Scientist: This site on the choline-binding protein of Ligilactobacillus salivarius mixes acidic and basic side chains with exposed valines and tyrosines. How does a nanobody cover the greasy parts while accommodating the charges beside them?

The target sequence is MTIGEKYIPTQDKVVWYSDDGTMLYGWQNIDGKVYYFDKVTGKMTVGQKNIGGHWYLFDSKGVMQRGFQYISYQNKTVYYNKDGWMLYGHQLINGKKYYFNTITGAKE

The starting nanobody is QLQLVESGGGLVQAGGSMRLSCAASRNVDLESVGWHRQAPGKQRELVAKIYLEYPHYADSVKGRFTISRDNTKNTVYLQMNSLKVEDTAVYYCAARLYDEEYLYWGQGTQVTVSS

The predicted pose of the binder on its target:
Amino acid sequence: MTIGEKYIPTQDKVVWYSDDGTMLYGWQNIDGKVYYFDKVTGKMTVGQKNIGGHWYLFDSKGVMQRGFQYISYQNKTVYYNKDGWMLYGHQLINGKKYYFNTITGAKE
Amino acid sequence: QLQLVESGGGLVQAGGSMRLSCAASRNVDLESVGWHRQAPGKQRELVAKIYLEYPHYADSVKGRFTISRDNTKNTVYLQMNSLKVEDTAVYYCAARLYDEEYLYWGQGTQVTVSS
Repeated sequence: MTIGEKYIPTQDKVVWYSDDGTMLYGWQNIDGKVYYFDKVTGKMTVGQKNIGGHWYLFDSKGVMQRGFQYISYQNKTVYYNKDGWMLYGHQLINGKKYYFNTITGAKE
Repeated sequence: QLQLVESGGGLVQAGGSMRLSCAASRNVDLESVGWHRQAPGKQRELVAKIYLEYPHYADSVKGRFTISRDNTKNTVYLQMNSLKVEDTAVYYCAARLYDEEYLYWGQGTQVTVSS
């Protein structure tokens, strides 16, 4: 139990410890799932996050999402590519053409 | 603007049970949601919360209260068992959205436990 995720209630964060007991930071691939831990606090990222100039989406378990996603509190559908990047403008996805607002990423 | 609406409060005898509900006014991603209470003359205190999928309880209610979330209804519940007179308070729902530091509060619901 010293390896893996740990909830810290006083700070409302989840962190992850590696096999040697050190806290994980930054981008991590764990069992084929991609996570991002804050580089200062180790806090697991949930929801929408801009990292390195790209918008990503992480689910409630911290897993980076791909594909079409509905962002309910913004009432929009967006698309994340294989690298997790929200796409904008004209896109060809699975043989079908789409247009995403160049500012918000919203599918039109 | 997120609005939180509590329901389920009222009068109950000591030893009894009561379930509080908190519904969000719109479909949103809640990073943290929970219950606080304020008894007359006391400061508001945390009762229970859920951060993502992790529950946390104040020591005074562990084993008696259970917090749960229905993600399909944007609703959080507080099941209160083995109620004591000292549980008498106004209970407030509180929630934080993803990427915000601001905590949204409900209007509160009175819970009165009589001996």

Colleague: Every structure and binding effect here comes from computation rather than measurement. Numbering is sequential along each chain, with no antibody scheme. Initially, the binder's Lys49 and Arg96 form salt bridges with target Asp12. Its Tyr51 and Tyr54 lie against target Tyr7 and Val14, while its Leu52 and Tyr98 meet target Val46.

Scientist: How would L30Y, in CDR1, change the interaction?

Colleague: It is predicted to strengthen it, and this candidate becomes the incumbent. Leucine has no lasting contact, whereas tyrosine rests against target loop residues Val46, Gly47 and Ser60. The ring's added coverage apparently outweighs losses elsewhere, including binder Glu31's salt bridge with target Lys43.

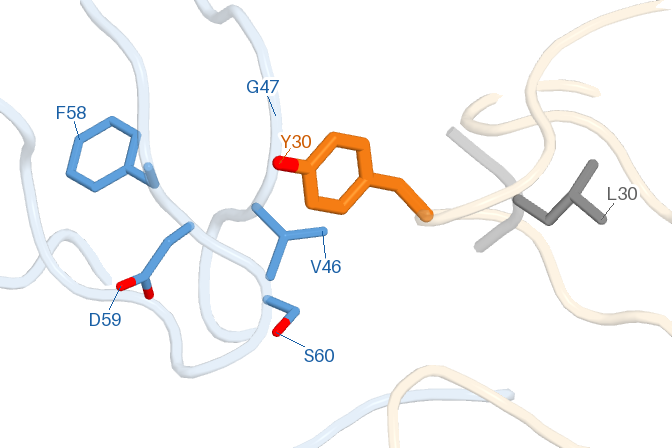
L30Y, with the old side chain gray, the new one orange, and target Val46, Gly47, Phe58, Asp59 and Ser60 blue. Only one of the repeated predictions is pictured each time, with dashes for its possible hydrogen bonds; only those that persist from model to model count as bonds in the text.

Scientist: Any binding penalty from Y30M with S32H?

Colleague: Yes, a predicted penalty, so the incumbent stays. Methionine gives up the tyrosine's loop contacts, while histidine keeps serine's hydrogen bond to target Asp12 but not its packing. Losing the ring is a plausible cause, though the two replacements aren't separated.

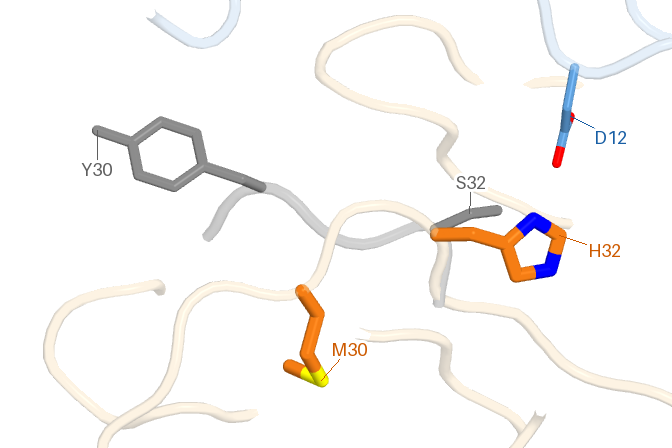
Y30M and S32H with target Asp12, the old binder overlaid on the new pose.

Scientist: Would S32G with D99E help or hurt?

Colleague: Hurt, by prediction, and neither is kept. Glycine lacks the hydroxyl that bonds to target Asp12, and position 99 in CDR3 loses its faint contact with target Lys49. Binder Tyr30 also slips off target Ser60. Either replacement could be responsible.

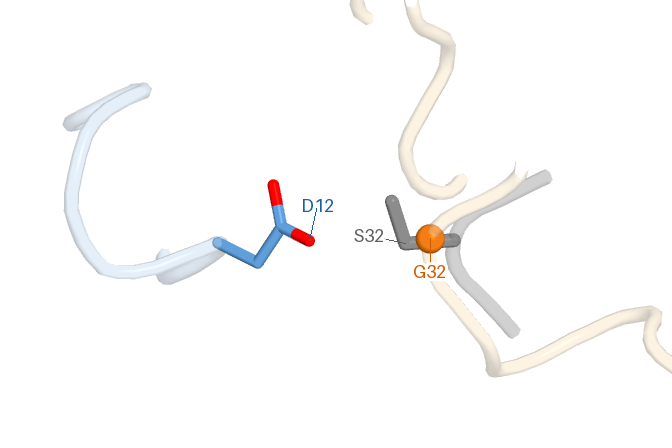
S32G beside target Asp12.

Scientist: Do Y51V and Y54F, in CDR2, make this a weaker binder?

Colleague: Yes, far weaker in the model, so both tyrosines stay. Binder Tyr51 lies against target Tyr7, Asp12 and Lys13, and binder Tyr54 hydrogen-bonds to target Glu5. The replacements remove a ring and a hydroxyl respectively, but the candidate can't be placed reliably, so its contacts are unknown.

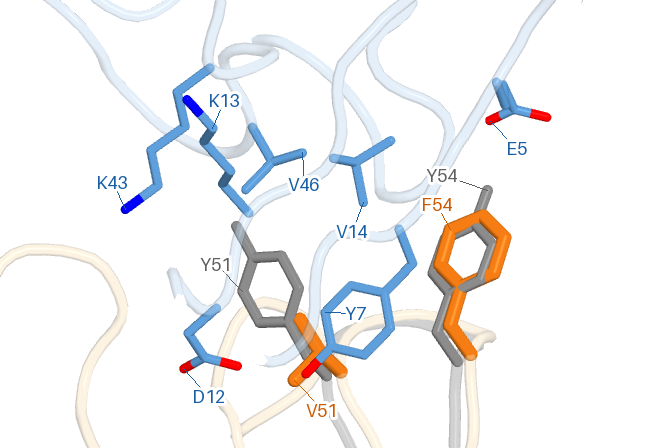
Y51V and Y54F with target residues including Glu5, Tyr7, Asp12, Lys13 and Val14.

Scientist: What would S32V do to the interaction?

Colleague: It likely wouldn't change predicted binding, and the incumbent stands. Valine still sits against target Asp12 without serine's hydrogen bond, suggesting that this bond is dispensable.

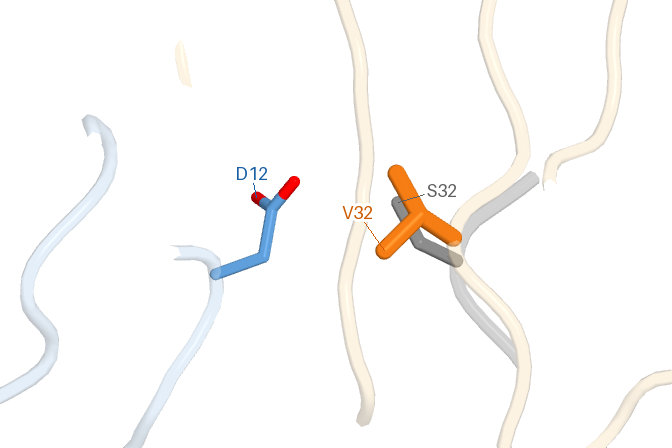
S32V beside target Asp12.

Scientist: Is there a penalty for combining S32V with E53R?

Colleague: None; it's a computed bonus, and both carry forward. Binder Glu53 in CDR2 puts a negative charge near target Glu5, and arginine turns that repulsion into a salt bridge. Binder Tyr54 also settles against that glutamate. Since S32V alone is neutral, the gain probably comes from E53R.

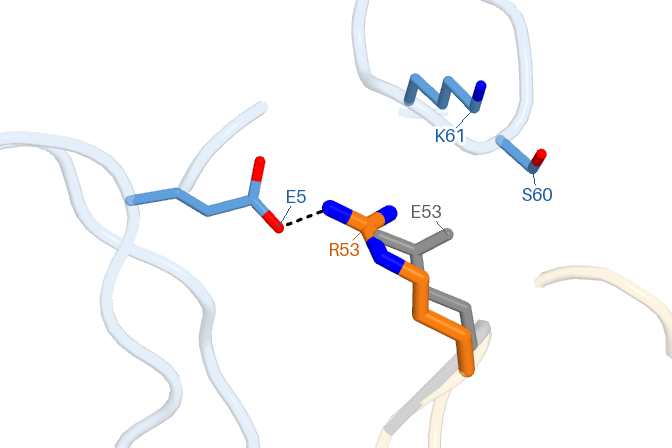
E53R with target Glu5, Ser60 and Lys61.

Scientist: Does L103Q, in CDR3, help or hurt?

Colleague: Neither, really, in the prediction, so leucine stays. Neither side chain holds a contact with the target. A hydrogen bond appears between binder Tyr98 and target Lys49, without evident benefit.

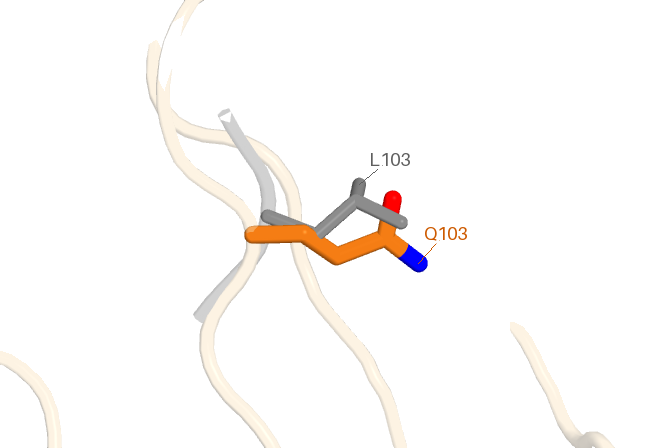
L103Q, with no target residue close enough to draw.

Scientist: Is the binder weaker with D29E and E31D?

Colleague: Not weaker; predicted to be stronger, in fact, and both join the incumbent. In CDR1, the longer Glu29 just grazes target Ser60, while position 31 has no stable contact before or after. These contacts don't explain the gain or show which replacement matters.

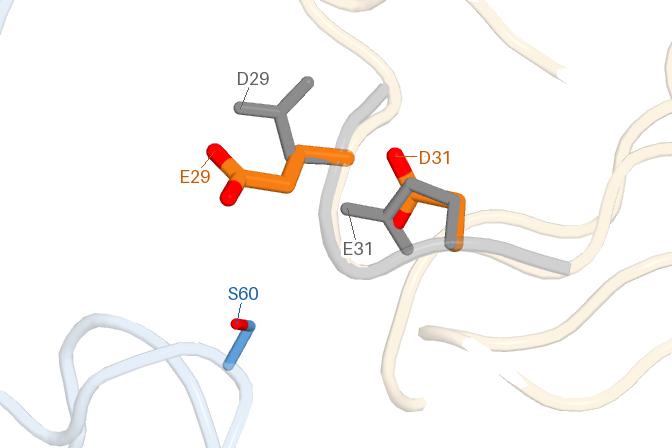
D29E and E31D with target Ser60.

Scientist: How would V32T with R53Y affect binding?

Colleague: The pair is expected to weaken it and is dropped. Threonine adds a hydrogen bond to target Asp12, and binder Glu29 gains one to target Ser60. Tyrosine also leans on that serine but forfeits the salt bridge with target Glu5. The lost charge pair may outweigh these additions, though neither replacement is isolated.

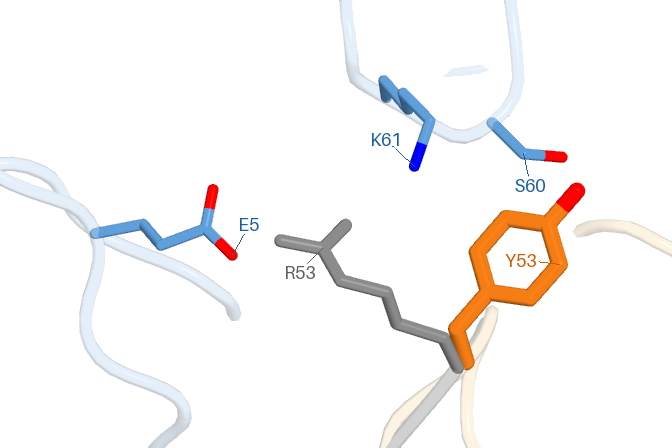
R53Y with target Glu5, Ser60 and Lys61.

Scientist: Any cost to binding from L52R?

Colleague: Yes, a large predicted one, so leucine remains. Arginine trades a nonpolar contact with target Val46 for a salt bridge with target Glu5. Binder Tyr98 gains contacts, but binder Tyr30 and Tyr51 both lose some packing. A positive charge here seems to unsettle the fit, even though it finds a partner.

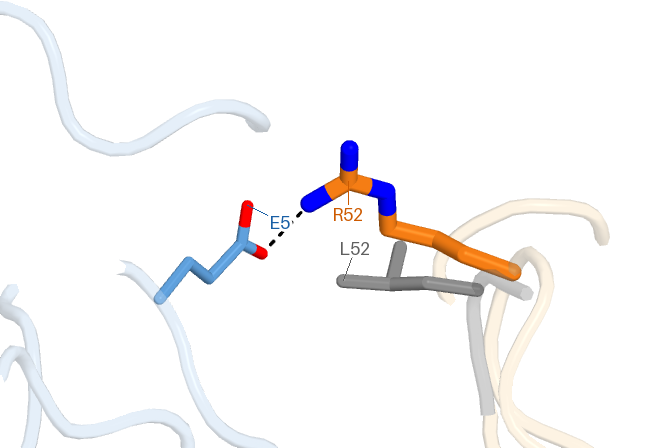
L52R with target Glu5, the old binder overlaid on the new pose.

Scientist: Would E100N help or hurt?

Colleague: Help, according to the model, and it enters the incumbent. Neither residue engages the target steadily. However, binder Tyr30 gains contact with target Asp59, and binder Tyr98 meets target Gly47 and hydrogen-bonds to the backbone of target Gln48. Tyr98 leaves target Lys43, and binder Asp99 loses a salt bridge with target Lys49. Removing the charge may let CDR3 settle differently.

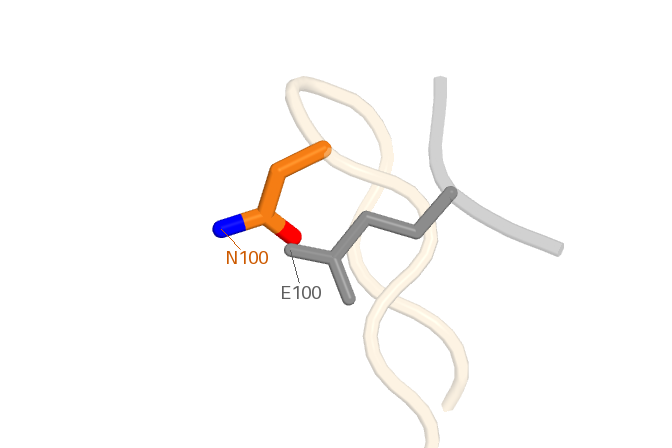
E100N, with no target residue near enough to show.

Scientist: Can you tell me whether Y51H makes a weaker binder?

Colleague: Yes, weaker as modelled, and it isn't kept. Tyrosine spans target Tyr7, Asp12, Lys13 and Val14, while histidine retains only Tyr7. The smaller, more polar ring apparently covers too little of this surface.

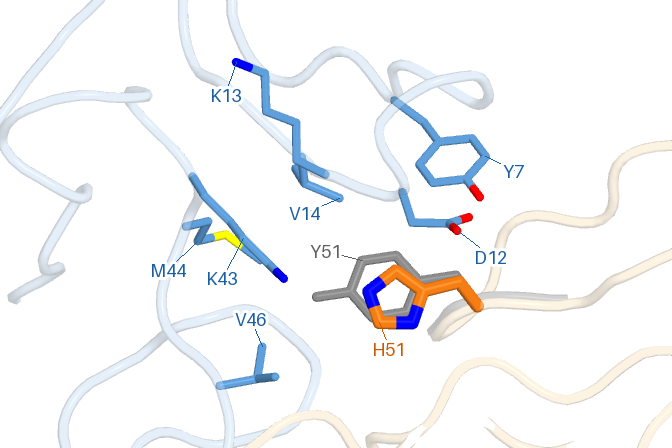
Y51H with target residues including Tyr7, Asp12, Lys13 and Val14.

Scientist: How would L103E alter the interaction?

Colleague: No real change is predicted, so the incumbent holds. Like leucine and glutamine, glutamate finds no lasting partner on the target, which probably explains this position's tolerance.

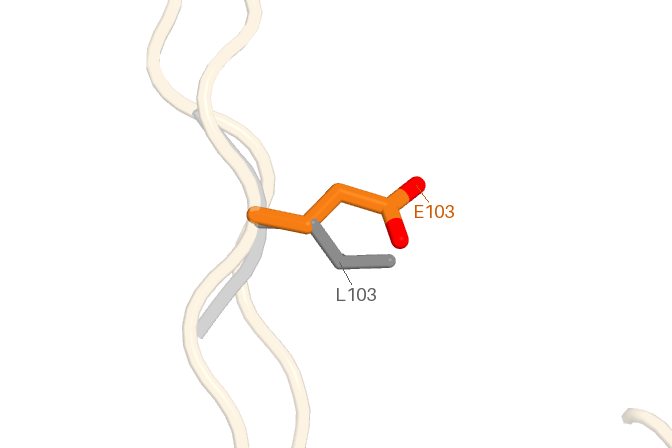
L103E, with no target residue within drawing range.

Scientist: Any penalty from P55T, in CDR2?

Colleague: None predicted, and no bonus either, so proline stays. Both residues merely brush target Tyr7, leaving seemingly little to gain or lose.

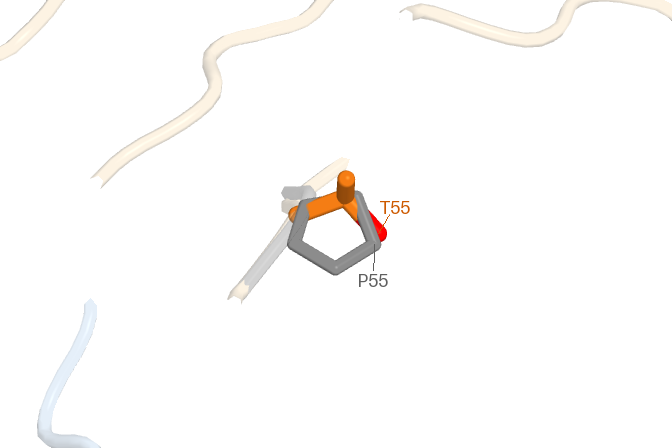
P55T, with no target residue close enough to draw.

Scientist: Does Y51N help the interaction or hurt it?

Colleague: It hurts predicted binding greatly and is rejected. Asparagine hydrogen-bonds to target Asp12 but loses all the tyrosine's packing. Binder Val32 also leaves that aspartate, and binder Lys49 and His56 lose their contacts with target Pro9. Taken with histidine and the valine-containing candidate, this suggests that a large ring here supports the surrounding interface.

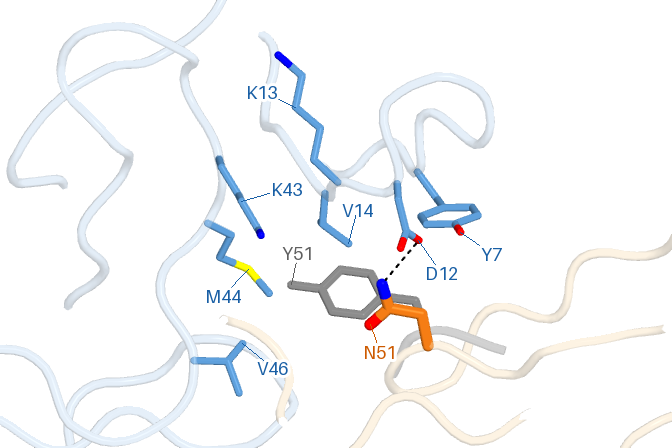
Y51N with target residues including Tyr7, Asp12, Lys13 and Val14.

Scientist: Would K49R leave the nanobody a weaker binder?

Colleague: Yes, it is computed to be weaker, so lysine stays. Arginine preserves the salt bridge with target Asp12 and the hydrogen bond to the backbone of target Pro9, even adding packing against Asp12. But binder Tyr98 loses target Val46. The bulkier group may shift the fit, though the local contacts don't explain the loss.

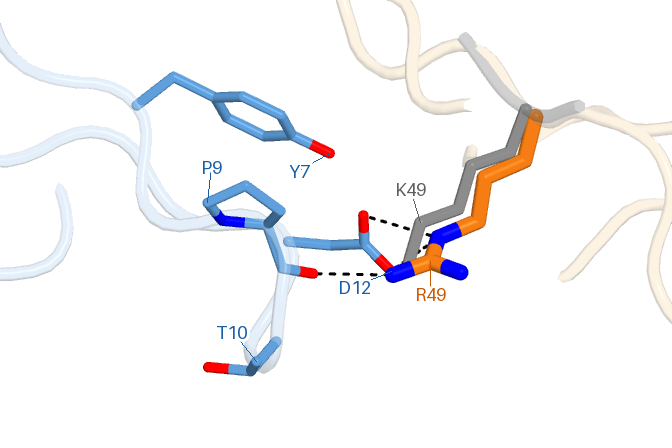
K49R with target Tyr7, Pro9, Thr10 and Asp12.

Scientist: Which design comes out best overall?

Colleague: The one carrying D29E, L30Y, E31D, S32V, E53R and E100N. It is predicted to bind far better than the start, with a confidently modelled interface.

Its sequence is QLQLVESGGGLVQAGGSMRLSCAASRNVEYDVVGWHRQAPGKQRELVAKIYLRYPHYADSVKGRFTISRDNTKNTVYLQMNSLKVEDTAVYYCAARLYDNEYLYWGQGTQVTVSS

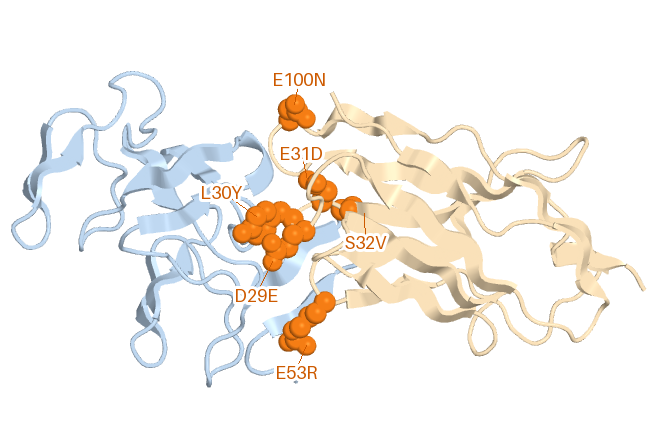
The final complex, with the target pale blue, the binder pale orange and side chains that differ from the start as orange spheres.

Scientist: So what does this target want from a binder?

Colleague: The predictions favor broad aromatic coverage with precisely placed positive charges. That means binder Tyr51 across target Tyr7, Asp12, Lys13 and Val14, binder Tyr30 and a nonpolar Leu52 against target Val46 and Ser60, and binder Arg53 facing target Glu5. Lysine is preferred to arginine at binder position 49, opposite target Asp12. The binder's Tyr54, Arg96 and Tyr98 also carry contacts, though their individual worth is untested.

Binder position 32 accepts serine or valine, positions 55 and 103 tolerate the replacements tried, and position 100 favors asparagine over glutamate. The predictions argue against shrinking Tyr51, putting arginine at 52 or leaving an acid at 53. At 51 and 52, a new hydrogen bond or salt bridge doesn't appear to repay lost packing.